Researcher: The target is a putative peptidase from a viral metagenome, possibly just one domain of it: MSLKREEFACKGKDCCGGQVILDSIFFAMLSRARVMADVPFVINSGYRCPKHNFKEGSTSLNHVSGRAADIKAEDNYTRGRILFGLYRTGFTRVGISKEKGFIHCDTMDEMESCWLY

The starting binder is a nanobody: EVQLVESGGGLVQAGGSLRLSCVASGITLSDYYNAWYRQPPGNERDWVATIALDQTAYADSVKGRFTVSRDNAKNTLYLQMNSLEPEDTATYYCWDDKAQIWGQGTLVTVSS

Computed backbone of the complex, before any changes:
């Protein structure tokens, strides 16, 4: 099932009304990653407007820039398939939260990294 | 050396319009992410509008009234503010994501 732009809309309340900024290169890469992974990508967080991002306590601009997503990953198999898809399509920036059950990826112009939350 | 300078603020009657400008020097405005924020008197700085490549987003309070745009040839970010309300009174700041810098601000006062 292909990813849709609407799945990346800001999920904050009383901020921007569910608007979305989504980089077309990031979206194309993530869509390819989903095909390679061959598992559903549930987008827990895509674009965050600055108001919502601030209320979440984040100082990072990854999601504000429309070049990042947090993908639900609550079991070992799903986590492994998502990571495979991400790396095969060229993602070099990946964050893993075992505790909160998600994988973060972004195409920010920053150092390659895989980090744990 | 790196500066963002806002201009175009002033006193305007409710229902009026203003166009703010933010000129960058010492840096090329990001070709990706720039934003306008505002700080009402006695309050925190609050997000107004973003322009990222060819996409824009607006805070609910200004949607339909404000338009952000960018002229790369002039290295300038704009905010067109229409149908101004007294609640729009604030110091307006521009932001550049790449340099992570603010301008000095321009005051907009909307009288009823």
């Amino acid at each position: 099932m292909s990813l849709k732009r609407e799945e990346f809309a800001c999920k904050g309340k009383d901020c921007c009304g569910g608007q979305v900024i989504l980089d077309s290169i990031f979206f194309a890469m993530l869509s390819r990653a989903r095909v390679m992974a061959d598992v559903p990508f549930v987008i827990n967080s895509g674009y965050r407007c600055p108001k919502h991002n601030f209320k979440e306590g984040s100082t990072s601009l990854n999601h504000v820039s429309g070049r990042a997503a947090d993908i639900k990953a609550e079991d070992n198999y799903t986590r492994g398939r998502i990571l495979f898809g991400l790396y095969r399509t060229g993602f070099t920036r990946v964050g893993i939260s075992k505790e909160k059950g998600f994988i973060h990826c972004d195409t920010m112009d920053e150092m390659e990294s895989c980090w744990l939350y | 050396e790196v500066q963002l300078v806002e201009s175009g603020g002033g006193l305007v009657q409710a229902g009026g319009s203003l166009r703010l400008s933010c000129v960058a020097s010492g840096i090329t405005l990001s070709d990706y992410y720039n934003a306008w924020y505002r700080q009402p008197p006695g309050n925190e700085r609050d997000w107004v509008a973003t322009i990222a490549l060819d996409q824009t987003a607006y805070a609910d309070s200004v949607k339909g009234r404000f338009t952000v745009s960018r002229d790369n040839a002039k290295n300038t970010l704009y905010l067109q503010m229409n149908s101004l309300e007294p609640e729009d009174t604030a110091t307006y700041y521009c932001w550049d994501d790449k340099a992570q810098i603010w301008g000095q601000g321009t005051l907009v006062t909307v009288s009823s």

With residues numbered sequentially along each chain, not by an antibody scheme, how does it sit?

Modeller: Every structure and binding effect here is a computed prediction, not a measurement. In CDR2, Thr50, Ala52, Gln55 and Ala57 gather around the target's Ile21. Gln55 also hydrogen bonds to target Arg5 and the Leu22 backbone, and Tyr58's backbone bonds to target Gln19. In CDR1, Tyr32 rests on target Arg67 and Tyr33 on Val64. Framework residues Trp47, Asp60 and Lys63 meet the target around Cys16.

Researcher: The first round is Y58R/A59K in CDR2. Tyr58 has that backbone bond, and Ala59 only grazes target Cys15. What happens?

Modeller: The variant is predicted to bind far worse, and no reliable pose emerges. Adjacent positive charges may suit this spot poorly, but either mutation could be responsible.

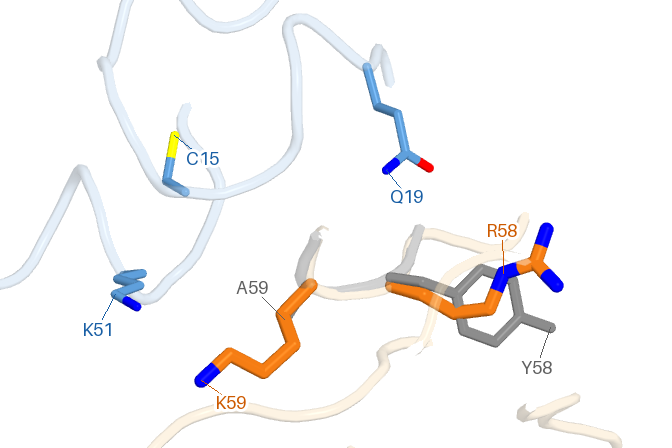
Y58R/A59K near target Cys15, Gln19 and Lys51, with old side chains gray, new ones orange and target residues blue. These views use one predicted model apiece and draw its polar contacts as dashes; a bond that most other predictions lack is treated as absent in the text.

Researcher: What about Y32E/Y58T, replacing the tyrosines at target Arg67 and Gln19?

Modeller: That is computed to be highly unfavorable, with no settled placement. Glutamate could in principle pair with the arginine, but losing both rings may cost more.

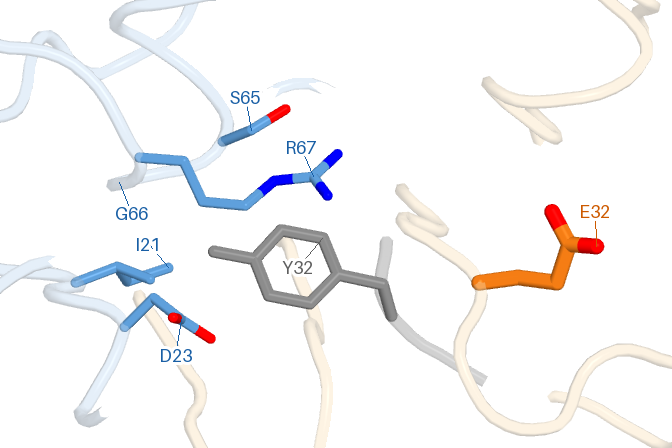
Y32E near target Ser65 and Arg67.

Researcher: In Y33K/A57P, Tyr33 gives up its place on target Val64, and Ala57 its place against Gln19, Ile21 and Tyr47.

Modeller: The pair is predicted to destabilize the complex severely, leaving the binder's position uncertain. Lysine brings charge to a nonpolar contact, and proline could distort the backbone beside the bond to target Gln19.

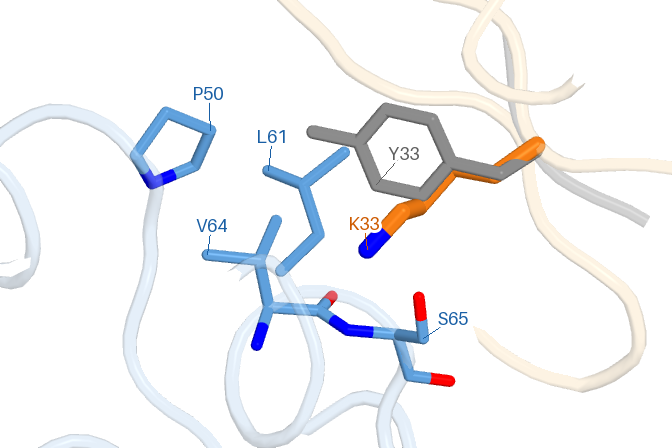
Y33K near target Pro50, Leu61 and Val64.

Researcher: And Y58W/D97G? Tyr58 bonds to target Gln19, while Asp97 in CDR3 just brushes target Leu61.

Modeller: This one is predicted to bind better and becomes the working design. Trp58 keeps the backbone bond and also lies against target Gln19, while Gly97 still hardly reaches Leu61. Binder Tyr32 picks up target Met108 and Leu53 picks up Asp23, though Lys63 loses its bond to the Cys16 backbone. The broader ring may help, as may removing a charge near a leucine.

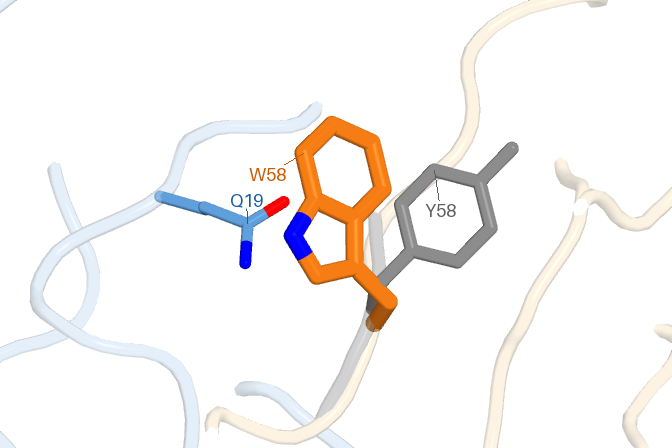
Y58W beside target Gln19.

Researcher: From there comes Y33R/Q55E. Tyr33 now touches target Leu61 and Val64, and Gln55 contacts Arg5, Ile21 and Leu22.

Modeller: It is computed to be strongly unfavorable, and the model cannot place it with confidence. Arginine puts charge against hydrophobic side chains. Glutamate might attract target Arg5, but lacks the amide hydrogens glutamine can donate to a backbone carbonyl.

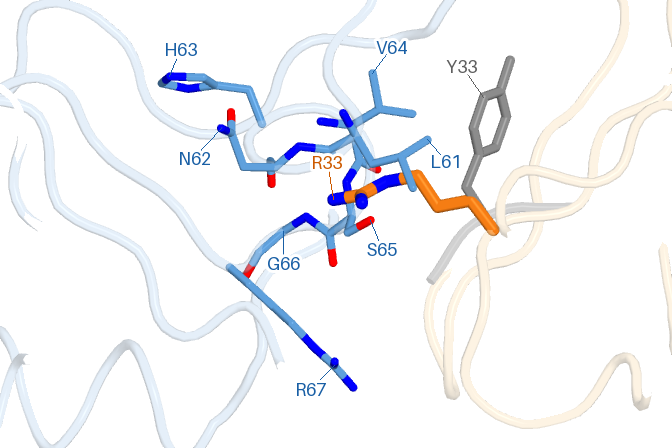
Y33R near target Leu61, Val64 and Ser65.

Researcher: How does Y32I/L53E fare? Tyr32 lies on target Leu61 and Met108, and Leu53 in CDR2 on Asp23.

Modeller: It is predicted to bind much worse, without a dependable pose. Repulsion between Glu53 and target Asp23 is plausible, though Ile32 may contribute.

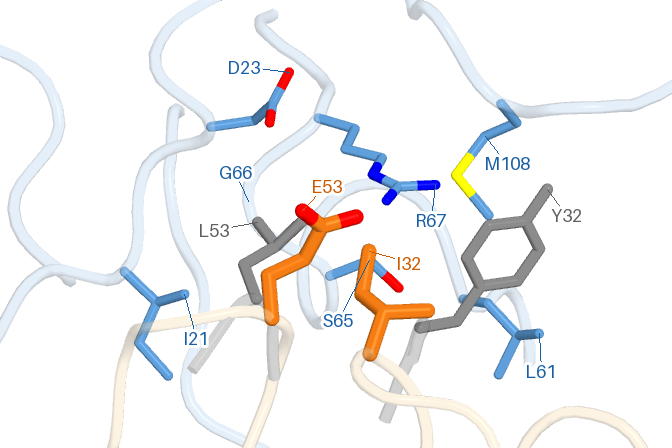
Y32I/L53E near target Asp23, Leu61 and Met108.

Researcher: Y33Q/W58Y changes the ring on target Leu61 and Val64, and returns the one on Gln19 to tyrosine.

Modeller: The combination is predicted to destabilize the complex greatly, and the binder sits differently. Gln33 bonds to target Asn53 and the Pro50 backbone and touches Phe54, while Tyr58 has no lasting contact. Tyrosine at 58 supported the original pose, so I suspect the polar replacement at 33.

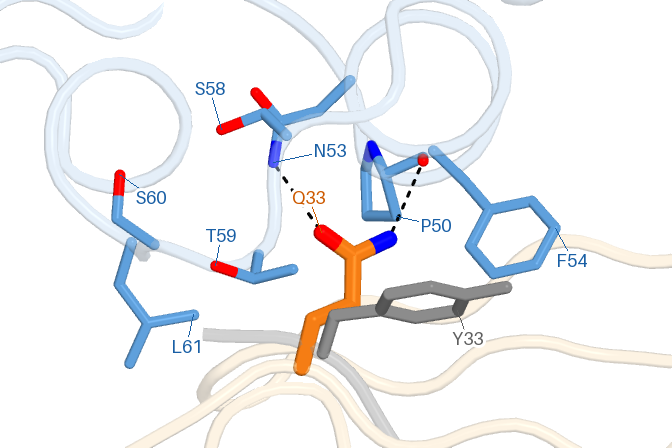
Y33Q near target Pro50, Asn53 and Phe54.

Researcher: Next is Y32W/A52W. Tyr32 contacts target Leu61 and Met108, and Ala52 contacts Ile21.

Modeller: This is computed to be very unfavorable. Trp52 keeps target Ile21 and adds packing and a backbone bond at Ser65. However, Trp32 retains only Leu61, and binder Ala57 loses target Tyr47. The added bulk may push neighbors out of place, so new contacts need not mean a better fit.

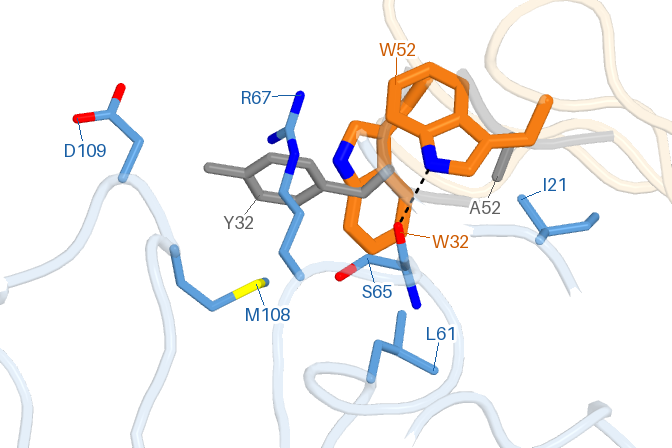
Y32W/A52W near target Ile21, Leu61 and Ser65.

Researcher: Y32F/T50A takes the hydroxyl from that same tyrosine and trims Thr50, now only lightly touching target Ile21 and Pro50.

Modeller: The variant is predicted to bind far worse, with no trustworthy pose. The old contacts do not explain so large an effect from such modest changes.

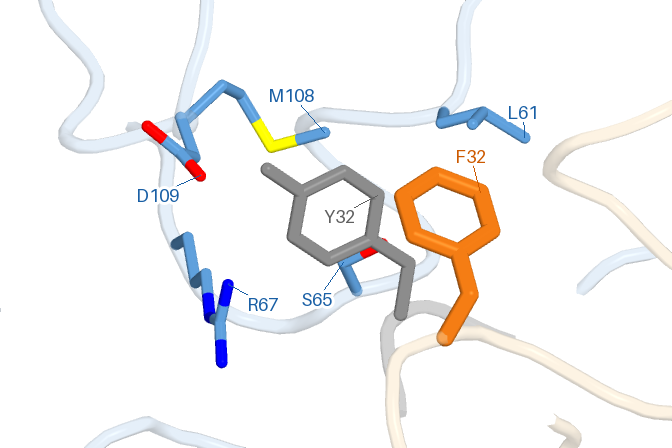
Y32F near target Leu61, Arg67 and Met108.

Researcher: And Y33F/T50H? Tyr33 is on target Leu61 and Val64, and Thr50 is at the fringe of Ile21 and Pro50.

Modeller: Together they are predicted to stabilize the complex, and both enter the working design. His50 fits against target Ile21, Tyr47 and Pro50, with a hydrogen bond to Tyr47. Phe33 sits on Pro50 and Val64. Binder Trp95 gains target Leu61, though a salt bridge from binder Asp46 to target Lys51 goes. Histidine probably fills space threonine left open, while phenylalanine preserves a nonpolar ring, but their shares cannot be separated.

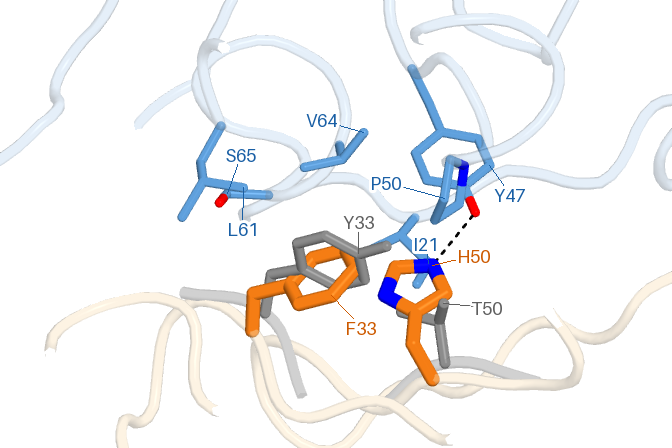
Y33F/T50H among target Ile21, Tyr47, Pro50 and Val64.

Researcher: What does L53I/G97N do to that design? Leu53 touches target Asp23, and Gly97 scarcely meets Leu61.

Modeller: It is predicted to bind worse. Ile53 spreads across target Ile21, Leu22 and Asp23, and Asn97 reaches Leu61. The extra contacts do not explain the decline, although a polar amide against leucine might carry a cost.

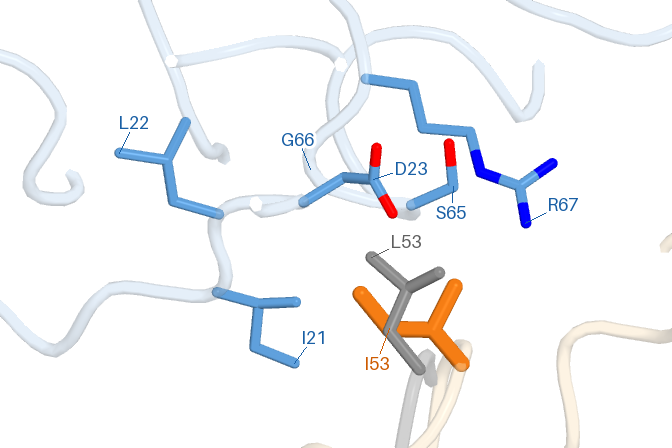
L53I near target Ile21, Leu22 and Asp23.

Researcher: F33I/H50M replaces the ring on target Pro50 and Val64, and the histidine bonded to Tyr47.

Modeller: The change is computed to be severely unfavorable, and no clear pose remains. Both replacements are hydrophobic, but neither is flat, and methionine cannot reproduce histidine's hydrogen bonding. Shape and polarity may both matter here.

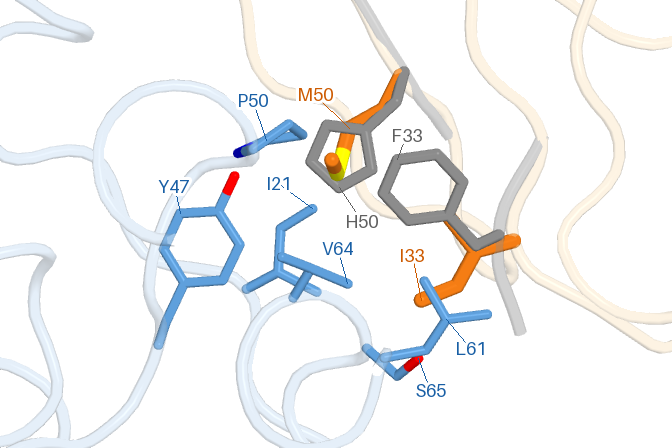
F33I/H50M near target Tyr47, Pro50 and Val64.

Researcher: Then Y32M/G97L. In the working design, Tyr32 contacts target Arg67 and Asp109, bonding to the latter's backbone, and Gly97 is just within reach of Leu61.

Modeller: Predicted binding is about the same, so neither is kept. Met32 lies along target Arg67, Met108 and Asp109, Leu97 meets Leu61, and binder Ala52 gains Ser65. New packing may offset the lost bond, and position 32 apparently does not need a ring.

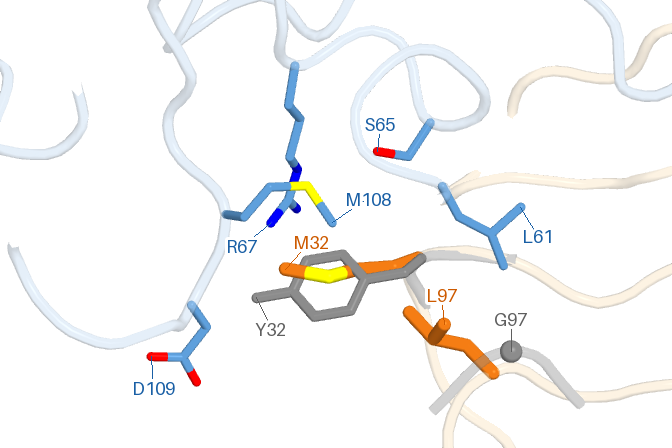
Y32M/G97L near target Leu61, Arg67, Met108 and Asp109.

Researcher: What of F33I/Q55V? Phe33 covers target Pro50 and Val64, and Gln55 touches Ile21 while bonding to Arg5 and Leu22.

Modeller: This pair is predicted to destabilize the complex. Ile33 contacts target Leu61, Val64 and Ser65, while Val55 keeps Ile21 but loses the hydrogen bonds, a likely cost. Since a pose survives with Ile33 here, losing His50 was probably the larger problem in the F33I/H50M round.

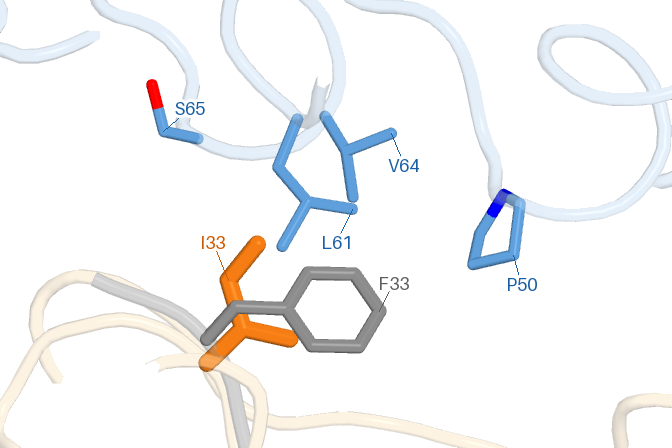
F33I near target Pro50, Leu61, Val64 and Ser65.

Researcher: L53H/A57E alters the leucine on target Asp23 and the alanine on Gln19 and Ile21.

Modeller: It is predicted to bind much worse, and its placement is unresolved. Glutamate may be too long and charged for the space beside target Ile21, though His53 could share the blame.

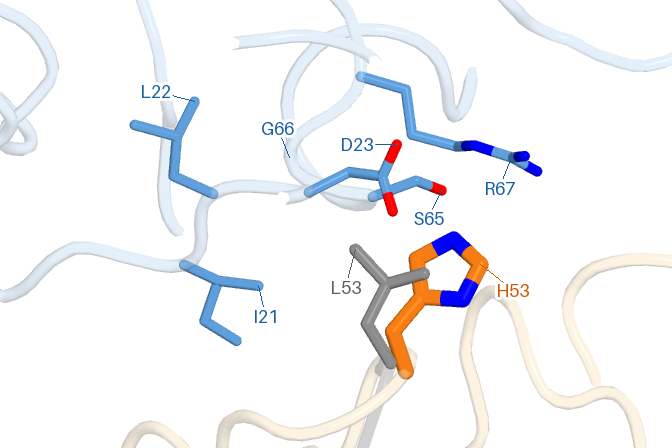
L53H near target Ile21, Leu22 and Asp23.

Researcher: And Y32R/L53I, where Tyr32 contacts target Arg67 and Asp109, and Leu53 contacts Asp23?

Modeller: That is computed to be roughly neutral, and the working design stands. Arg32 makes no persistent contact, and Ile53 again spans target Ile21, Leu22 and Asp23. Tyr32's contacts therefore look dispensable, unless Ile53 compensates. The result also casts some suspicion on Asn97 in the L53I/G97N round.

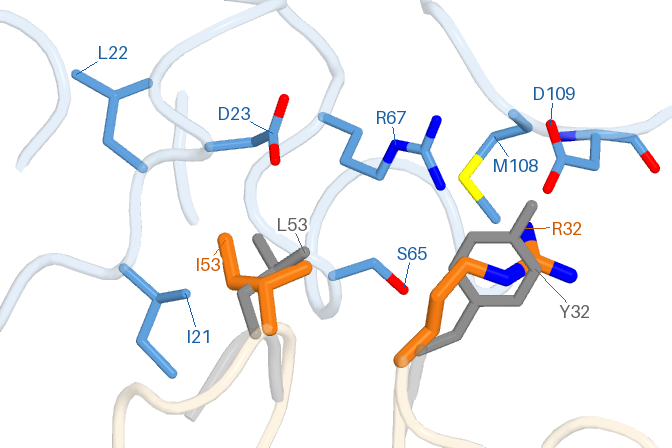
Y32R/L53I near target Ile21, Asp23, Arg67 and Asp109.

Researcher: A52P/A57G changes two alanines on target Ile21, the second also touching Gln19.

Modeller: These are predicted to destabilize the complex sharply. Pro52 keeps target Ile21, but Gly57 only skims its neighbors. Binder Phe33 loses target Pro50 and Val64, and Gln55 loses its bond to Arg5. Tyr32 gains target Ser65 and the salt bridge to Lys51 returns, evidently without making up the difference. Both mutations alter backbone flexibility, so CDR2 may shift and unseat the binder.

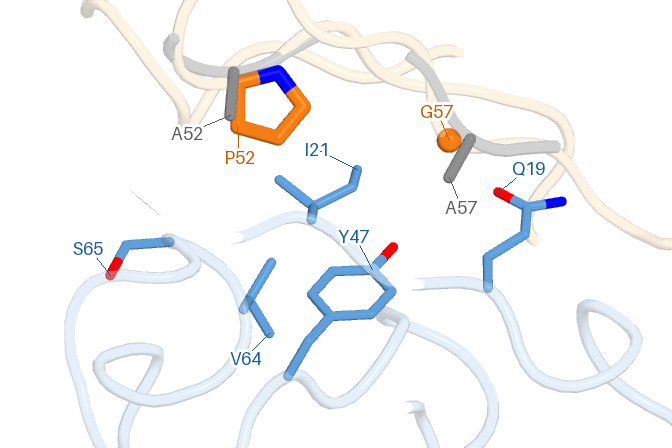
A52P/A57G near target Gln19, Ile21 and Tyr47.

Researcher: What about Y32L/A57T? Tyr32 is against target Arg67 and Asp109, and Ala57 against Gln19 and Ile21.

Modeller: This is computed to be favorable, and both are kept. Thr57 holds those neighbors and adds packing and a hydrogen bond with target Tyr47. Leu32 rests on target Ser65 and Arg67. Binder Phe33 trades target Pro50 for Ser65 and Met108, Asp46 regains its salt bridge to Lys51, and Asp60 stops packing against Cys16. Threonine's small size and hydroxyl seem well matched to the site, though Leu32 may also help.

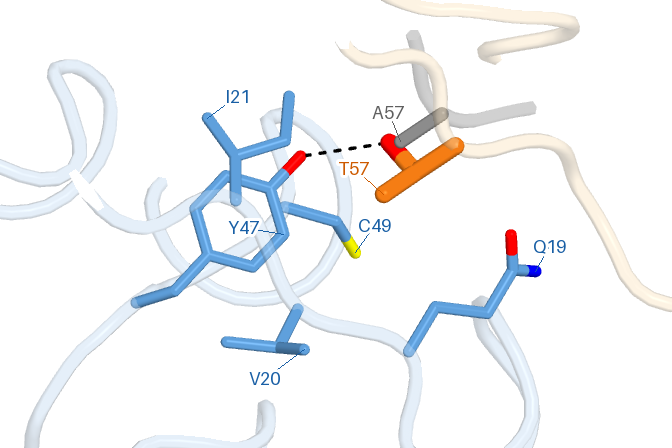
A57T near target Gln19, Ile21 and Tyr47.

Researcher: Which design is best overall?

Modeller: That one, carrying Y32L/Y33F/T50H/A57T/Y58W/D97G. It has a confidently modelled interface and is predicted to bind far better than the start.

Its sequence is: EVQLVESGGGLVQAGGSLRLSCVASGITLSDLFNAWYRQPPGNERDWVAHIALDQTTWADSVKGRFTVSRDNAKNTLYLQMNSLEPEDTATYYCWDGKAQIWGQGTLVTVSS

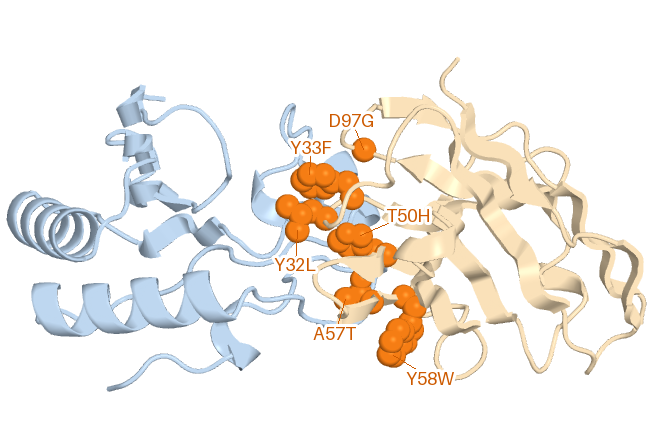
The final complex, with the target pale blue, the binder pale orange and side chains that differ from the start as orange spheres.

Researcher: So what does this target want from a binder?

Modeller: The predictions favor a snug CDR2 around target Ile21 and Tyr47. That means histidine at 50 and threonine at 57, each able to pack and hydrogen bond, a small residue at 52, and glutamine at 55 to bond with target Arg5 and Leu22. They favor tryptophan at 58 against target Gln19, and a nonpolar ring at 33 over Leu61 and Val64. Framework Asp46, Trp47 and Asp60 complete the interface at target Lys51, Pro50 and the Cys15 loop. Position 32 looks more flexible, with leucine in the best design, while 53 accepts leucine or probably isoleucine, and 97 can be glycine.

They argue against charged or strongly polar residues at 33, acids at 53, 55 or 57, great bulk at 52, and proline or glycine at the CDR2 positions facing target Ile21. Because the mutations came in pairs, each of these single-position preferences remains an inference.